Biochemist: The target is a bacterial tetratricopeptide repeat protein: EDLSPSINLAHAYNAIGGVYDLLEKDSKSFEYYQKALKQFKIYGNLKAQALAYNNLGLLMQRQGNIKDALDFMLQAQEIFESEQEV

The starting antibody Fv, numbered sequentially along each chain, is: VH: QVQLQQSGAELMKPGASVKISCKATGYDVAIRAMAWVKQRPGHGLEWIGEILPILDRINYNEKFKGKATFTADTSSNTAYMQLSSLTSEDSAVYYCARKNRALKALTYWGQGTTLTVSS VL: DIQMTQTTSSLSASLGDRVTISCRASQDIDLNLNWYQQKPDGTVKLLIYYASQLHSGVPSRFSGSGSGTDYSLTISNLEQEDIATYFCQQTYSLPTTFGGGTKLEIK

Computed backbone of the complex, before any changes:
């Protein structure tokens, strides 16, 4: 198969993104949420991907970037719809 | 269940324009990206571009700028692609497909519309 | 633009065989690769996204692998319904591009 990174690494990236979000260090928060998202894609964890997209959406919303927030939240919704089709 | 129903086959003359429709059922066309794909025998599949209405986002493959124009009518839940200044190189089967942007994949495809351009 | 190459345009195999279809990108696409099946009647379905992720409803005899520039679709235990043309697609950069296709026939 492809890469088999530790799921713990992916969750750690997401947690770090969340801490930077609380600290309002937006560019670092965005960076770590994106690192988490990539690892969740490698691992194939759709539910975690959707939550990462939602976190990115909330980050954009806090910045007042409503269009980007909607963009990310729609991507989370698309994943949840795909899971229901199973 | 998601379905994409395309308009029927078209026989056109060079220089004309044609508008291909893609009616969606099972979801709201405004909130999902719709891609358009061209298939000619011997040329495989070519991505023409995509439209995401709620974000006012249209991306055209540079090769098709000026050739293809995308619109969507949310009241009829239908996406459209217009091809202008037709030539024989526009003869192809054209697909609409719903893109799942999180997966970066075309998850539902229309049945295809055959366009023949001949003099 | 990123060029996608499927050097095998046509492939014949027997029922029950294991078949591998290759796809090469002109640059590293970092797992951003999908596989599609086009049946003879023209219907198209997504099989694999992100190089190796099986789309819901796709039989487990389909699998994807690869990294960097080299990717493969494997069909184990080939069935009659697998008669189709298979296309890879890179989604690393716009314009997204497809391979030329590999037509699979059963002897």
């Amino acid at each position: 198969e492809d890469l088999s990174p530790s799921i713990n690494l992916a969750h750690a990236y997401n947690a770090i993104g969340g801490v930077y979000d609380l600290l309002e260090k937006d560019s670092k928060s965005f960076e770590y949420y994106q690192k988490a998202l990539k690892q969740f894609k490698i691992y194939g964890n759709l539910k975690a991907q959707a939550l990462a997209y939602n976190n990115l959406g909330l980050l954009m919303q806090r910045q007042g970037n409503i269009k980007d927030a909607l963009d990310f939240m729609l991507q989370a919704q698309e994943i949840f719809e795909s899971e229901q089709e199973v | 269940q998601v379905q994409l129903q395309q308009s029927g086959a078209e026989l056109m003359k060079p220089g004309a324009s044609v508008k291909i429709s893609c009616k969606a059922t099972g979801y709201d066309v405004a909130i999902r990206a719709m891609a358009w794909v061209k298939q000619r025998p011997g040329h495989g599949l070519e991505w023409i571009g995509e439209i995401l209405p709620i974000l006012d986002r249209i991306n055209y493959n540079e090769k098709f700028k000026g050739k293809a124009t995308f619109t969507a009518d949310t009241s009829s839940n239908t996406a459209y692609m217009q091809l202008s200044s037709l030539t024989s190189e526009d003869s192809a089967v054209y697909y609409c497909a719903r893109k799942n942007r999180a997966l970066k994949a075309l998850t539902y495809w229309g049945q295809g519309t055959t366009l023949t351009v001949s003099s | 633009d990123i060029q996608m190459t499927q050097t095998t345009s046509s492939l014949s195999a027997s029922l029950g065989d294991r078949v591998t279809i290759s796809c090469r990108a002109s640059q590293d696409i970092d797992l951003n690769l999908n596989w599609y099946q086009q049946k003879p009647d023209g219907t198209v379905k997504l099989l694999i996204y992100y190089a190796s992720q099986l789309h819901s409803g796709v039989p487990s005899r389909f699998s994807g692998s690869g990294s960097g520039t080299d990717y493969s679709l494997t069909i184990s235990n080939l069935e009659q319904e697998d008669i189709a043309t298979y296309f890879c697609q890179q989604t690393y950069s716009l314009p997204t591009t497809f391979g030329g296709g590999t037509k699979l026939e059963i002897k």

Structural biologist: Every structure and binding outcome here is a computational prediction, not a measurement.

Biochemist: What does the first step, heavy K99L + A102S, do?

Structural biologist: Predicted binding is about the same, so neither substitution is kept. Both lie in CDR-H3. Leucine, like lysine, only grazes target E78, while serine fits against target Y53, Q75 and I79 as alanine does.

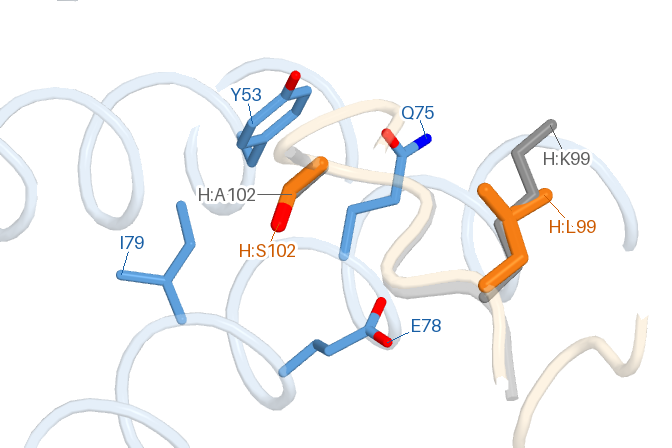
Heavy K99L + A102S near target Y53, Q75, E78 and I79, with old side chains gray, new ones orange and target residues blue. Throughout, dashed lines are the polar contacts of just the one model drawn; the discussion ignores those that don't recur across predictions.

Biochemist: And light S56G, in CDR-L2?

Structural biologist: It makes no real difference to predicted binding and is set aside. Serine only brushes target E85 and V86, so glycine apparently gives up little.

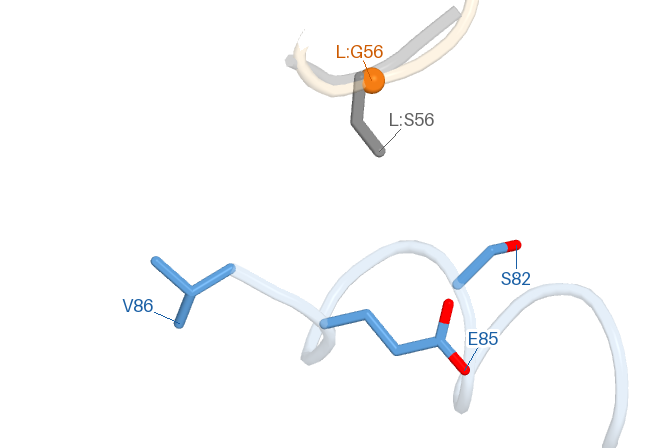
Light S56G, with target S82, E85 and V86.

Biochemist: Next is heavy D56V, in CDR-H2.

Structural biologist: The prediction is level, and the starting design stays. Aspartate hardly reaches target K67, despite their opposite charges, and valine makes no lasting contact.

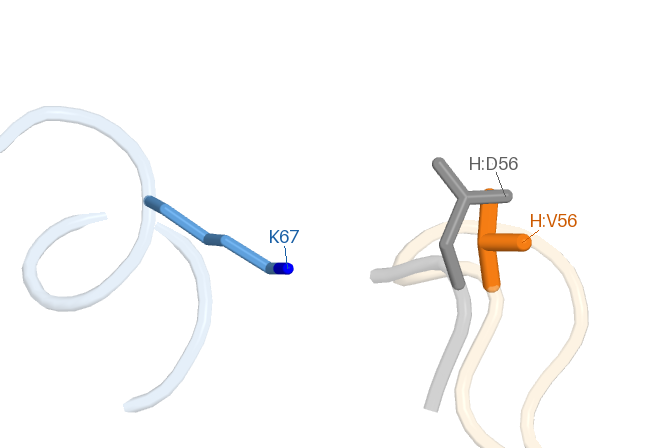
Heavy D56V, with target K67.

Biochemist: What about heavy R32G, in CDR-H1?

Structural biologist: Predicted binding is essentially unchanged, so arginine stays. Glycine loses the contact with target E78 and the salt bridge to E81, but heavy R98 picks up E81, which may compensate.

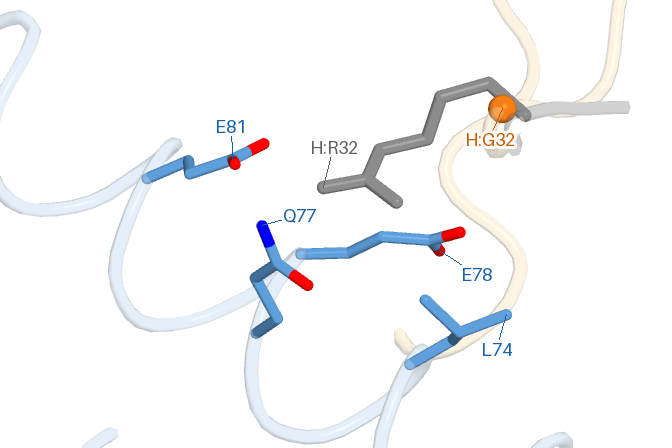
Heavy R32G, with target L74, Q77, E78 and E81.

Biochemist: How does heavy R57H + A102V fare?

Structural biologist: It is predicted to bind worse and is dropped. In CDR-H2, the shorter, mostly uncharged histidine loses arginine's salt bridge to target D71. Valine keeps alanine's neighbors, but several light-chain contacts disappear, and heavy K104 comes near the like-charged target K41. Either substitution could be responsible.

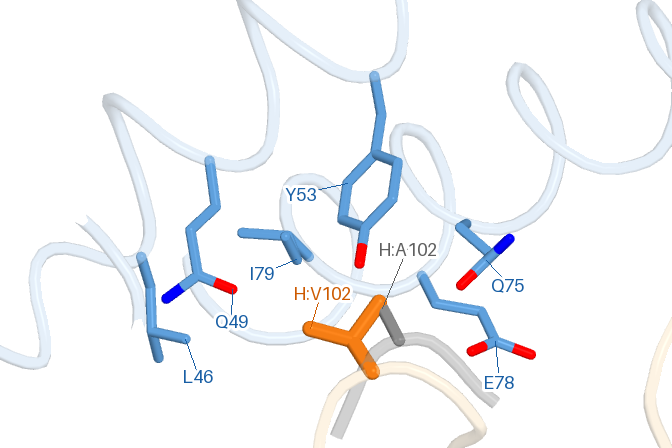
Heavy A102V, with target residues including Y53, Q75 and I79.

Biochemist: And heavy K99L + light Q53F?

Structural biologist: This pair is predicted to bind better and becomes the best design so far. In CDR-L2, glutamine's hydrogen bonds to the backbone of target K41 and I42 give way to a ring lying against I42, Y43 and G44, where a helix runs into a loop. Heavy L99 still only grazes target E78, which gains a salt bridge from heavy R32. Covering that partly nonpolar patch plausibly helps, though neither substitution is tested alone.

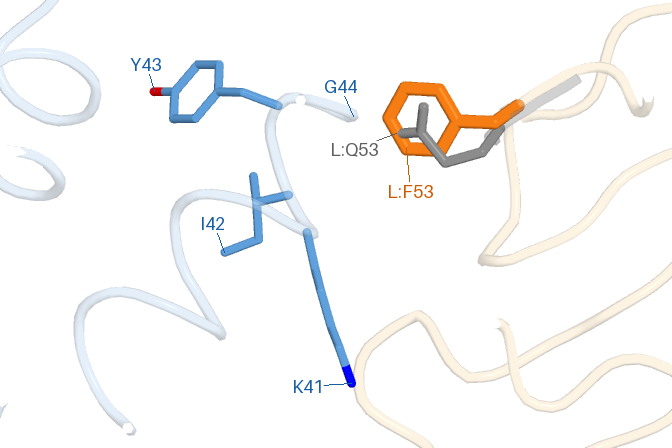
Light Q53F, with target K41, I42, Y43 and G44.

Biochemist: From there, what does heavy N100D + light Y50I do?

Structural biologist: The design is expected to bind worse, so both are discarded. In CDR-H3, aspartate loses asparagine's hydrogen bond to target S82 and puts a negative charge near E78. In CDR-L2, isoleucine loses tyrosine's contact with target K41 and I42. Charge repulsion and lost packing could both contribute.

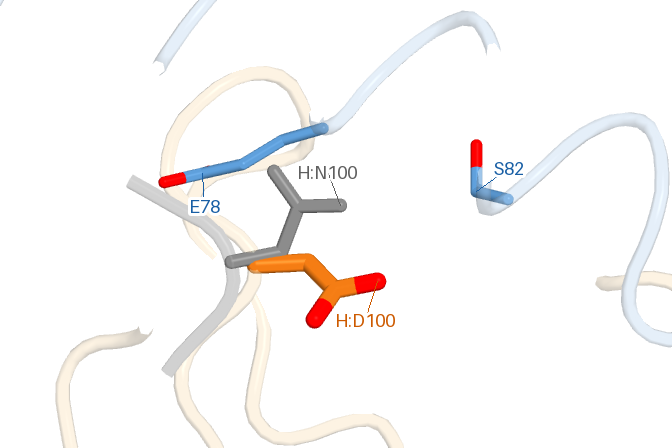
Heavy N100D, with target E78 and S82.

Biochemist: Then comes heavy R101P + light T96S.

Structural biologist: That is predicted to bind far worse and goes no further. Proline still meets target Q75, but loses arginine's salt bridge to D71 and the backbone hydrogen bond to E78. It has no charge or amide hydrogen and may distort CDR-H3. Light 96, in CDR-L3, makes no lasting target contact either way, so proline is the likelier cause.

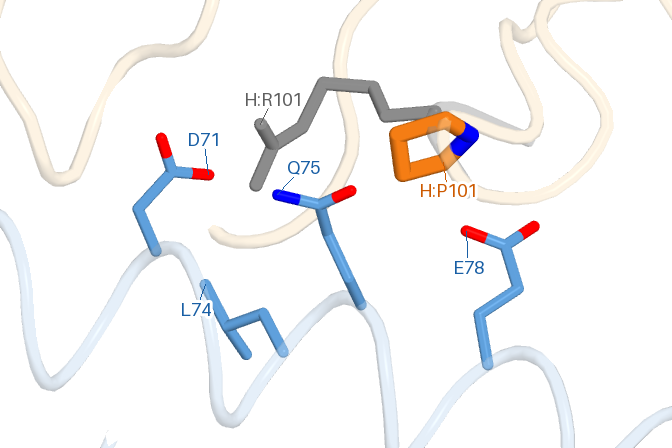
Heavy R101P, with target D71, L74, Q75 and E78.

Biochemist: What about heavy N100Y alone?

Structural biologist: It is predicted to bind better and is carried forward. Tyrosine trades the hydrogen bond to target S82 for broader packing along the helix, across E78, I79 and S82. Heavy R98 also gains a salt bridge to target E78, so the benefit may extend beyond the ring.

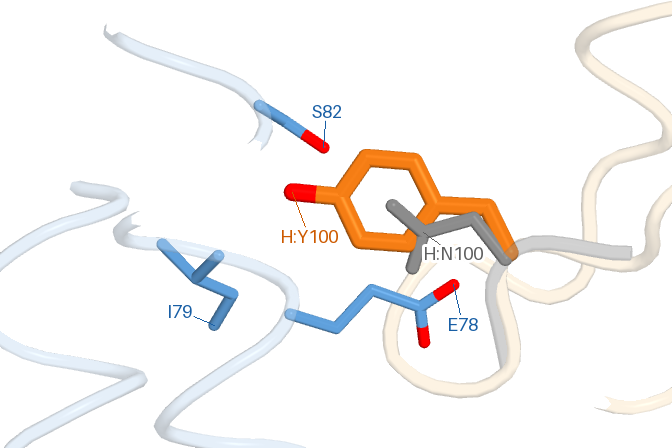
Heavy N100Y, with target E78, I79 and S82.

Biochemist: And heavy R98Y + Y100N?

Structural biologist: The pair is predicted to bind worse than the best design so far, which stands. Tyrosine at heavy 98, at the base of CDR-H3, cannot keep the salt bridge to target E78. The restored asparagine touches only E78, giving up I79 and S82. Undoing the previous gain could itself explain the decline.

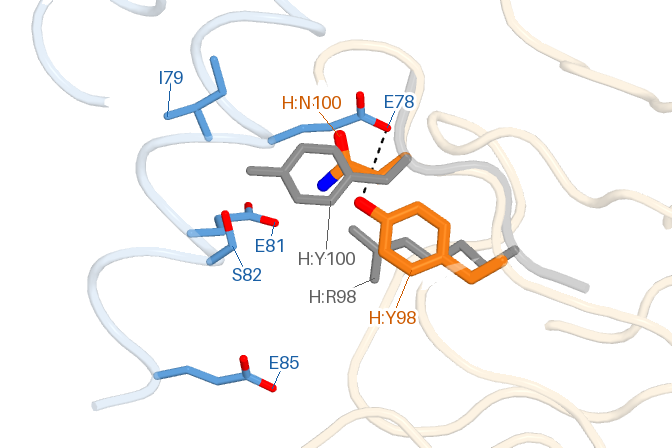
Heavy R98Y + Y100N, with target residues including E78, I79 and S82.

Biochemist: How about heavy Y100N + R101K?

Structural biologist: Together they are predicted to bind better, and both are kept. Asparagine again touches only target E78. Lysine retains the salt bridge to D71 and contact with Q75, though the backbone hydrogen bond to E78 goes. Heavy A102 gains a backbone hydrogen bond to target K41 and regains contact with Q75. Only R101K separates this design from the one before N100Y, which points to lysine, perhaps because its slimmer tip lets the loop settle differently.

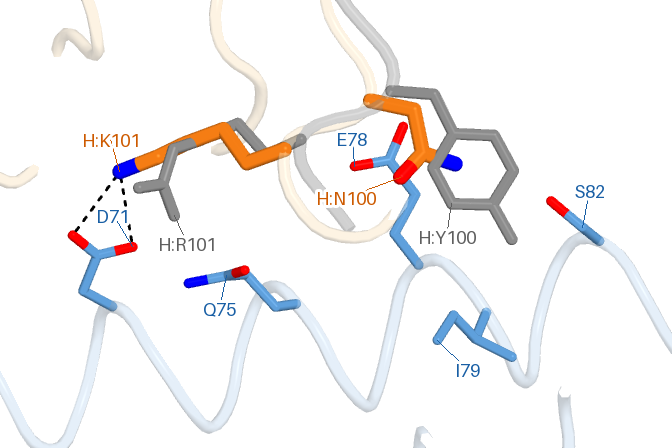
Heavy Y100N + R101K, with target D71, Q75, E78, I79 and S82.

Biochemist: What happens with heavy R32S + L55G?

Structural biologist: This one is expected to bind far worse and is rejected. Serine loses arginine's salt bridges to target E78 and E81 and its hydrogen bond to the L74 backbone. In CDR-H2, glycine gives up leucine's packing against target K67, L70 and D71, along with a backbone hydrogen bond to K67. The earlier tolerance of R32G casts suspicion on L55G, although heavy R32 is more engaged in this design.

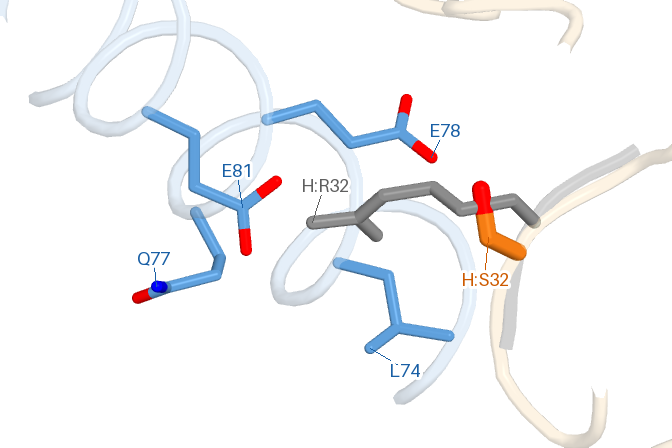
Heavy R32S, with target L74, Q77, E78 and E81.

Biochemist: And heavy R98I + A102V?

Structural biologist: The modelled design binds far worse, so neither is kept. Isoleucine loses the salt bridge to target E78. Valine still sits against target Y53, Q75 and I79, but alanine's backbone hydrogen bonds to K41 and Y53 vanish. Both designs with this valine lose ground while the serine one holds level, suggesting little room for branching, though each includes another substitution.

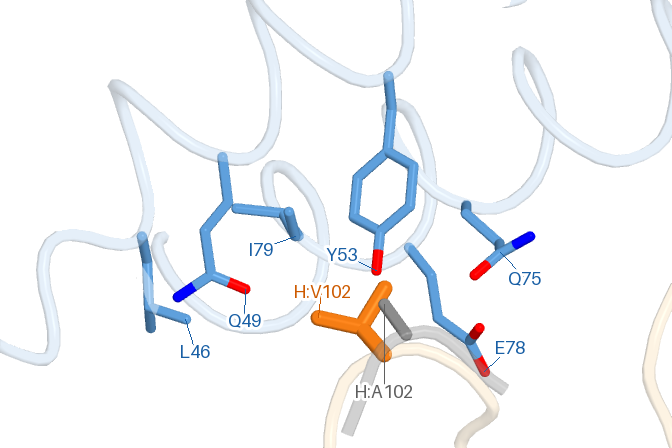
Heavy A102V, with target residues including L46, Y53, Q75 and I79.

Biochemist: What does light Y49L + Y50W do?

Structural biologist: It is predicted to bind far worse and is left behind. At framework position 49, leucine loses tyrosine's faint contact with target L46. Tryptophan at light 50 keeps target K41 but loses I42. The larger ring may fit poorly, but these modest contact changes don't fully explain the drop.

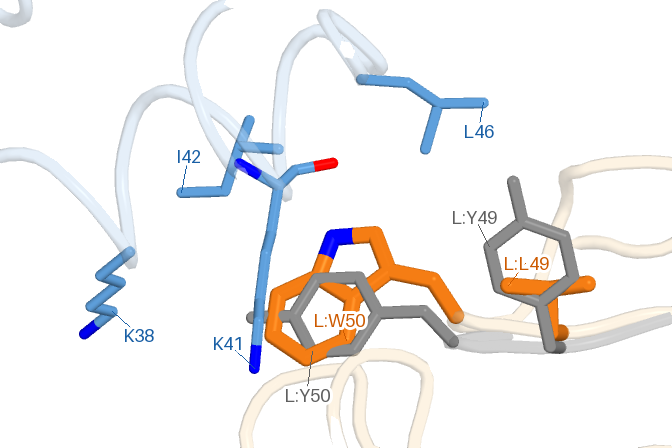
Light Y49L + Y50W, with target K38, K41, I42 and L46.

Biochemist: And light D30T + F53S?

Structural biologist: The prediction is that it binds far worse, so the best design so far stays. In CDR-L1, neutral threonine loses aspartate's salt bridge to target K38. Serine loses phenylalanine's contact with target Y43 and G44, and the hydrogen bond from the heavy A102 backbone to target K41 disappears too. Their shares of the loss can't be separated.

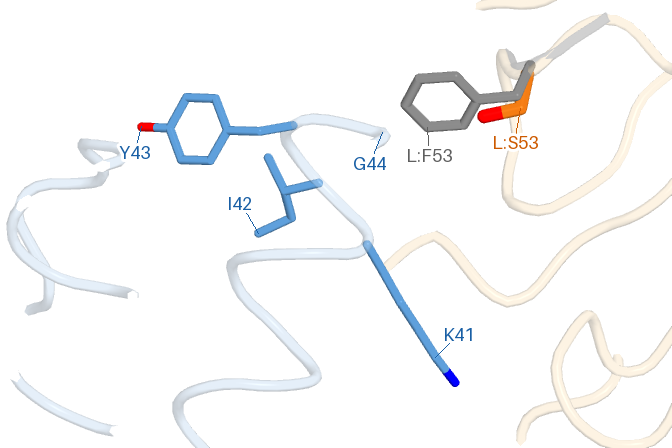
Light F53S, with target K41, I42, Y43 and G44.

Biochemist: Which design is best overall?

Structural biologist: The one carrying heavy K99L + heavy R101K + light Q53F, with heavy 100 back at asparagine. It is predicted to bind far better than the start, with a confidently modelled interface.

Its sequence is: VH: QVQLQQSGAELMKPGASVKISCKATGYDVAIRAMAWVKQRPGHGLEWIGEILPILDRINYNEKFKGKATFTADTSSNTAYMQLSSLTSEDSAVYYCARLNKALKALTYWGQGTTLTVSS VL: DIQMTQTTSSLSASLGDRVTISCRASQDIDLNLNWYQQKPDGTVKLLIYYASFLHSGVPSRFSGSGSGTDYSLTISNLEQEDIATYFCQQTYSLPTTFGGGTKLEIK

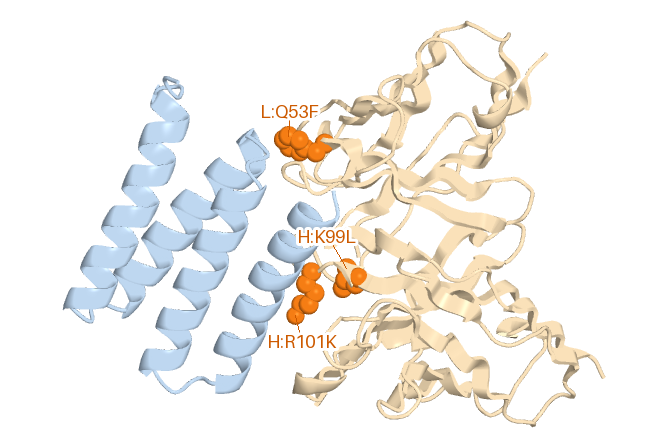
The final complex, with the target pale blue, the binder pale orange and side chains that differ from the start as orange spheres.

Biochemist: So what does this target want from a binder?

Structural biologist: The predictions favor positive heavy-chain residues facing its acidic helix: R57 at target D68 and D71, K101 at D71, R98 at E78, and R32 at E78 and E81, though R32 is dispensable in the starting design. They also favor nonpolar heavy I54 and L55 around target L70, and a small residue at heavy 102 against target Y53, Q75 and I79. Heavy 100 accommodates asparagine or tyrosine, with tyrosine preferred alongside heavy R101.

On the light chain, they favor an acidic D30 opposite target K38, Y50 against K41 and I42, and an aromatic F53 over Y43 and G44.

Judging mostly from paired substitutions, they disfavor removing those salt bridges, stripping the side chain from heavy 55 or replacing light Y50, as well as aspartate at heavy 100, proline at heavy 101 and valine at heavy 102.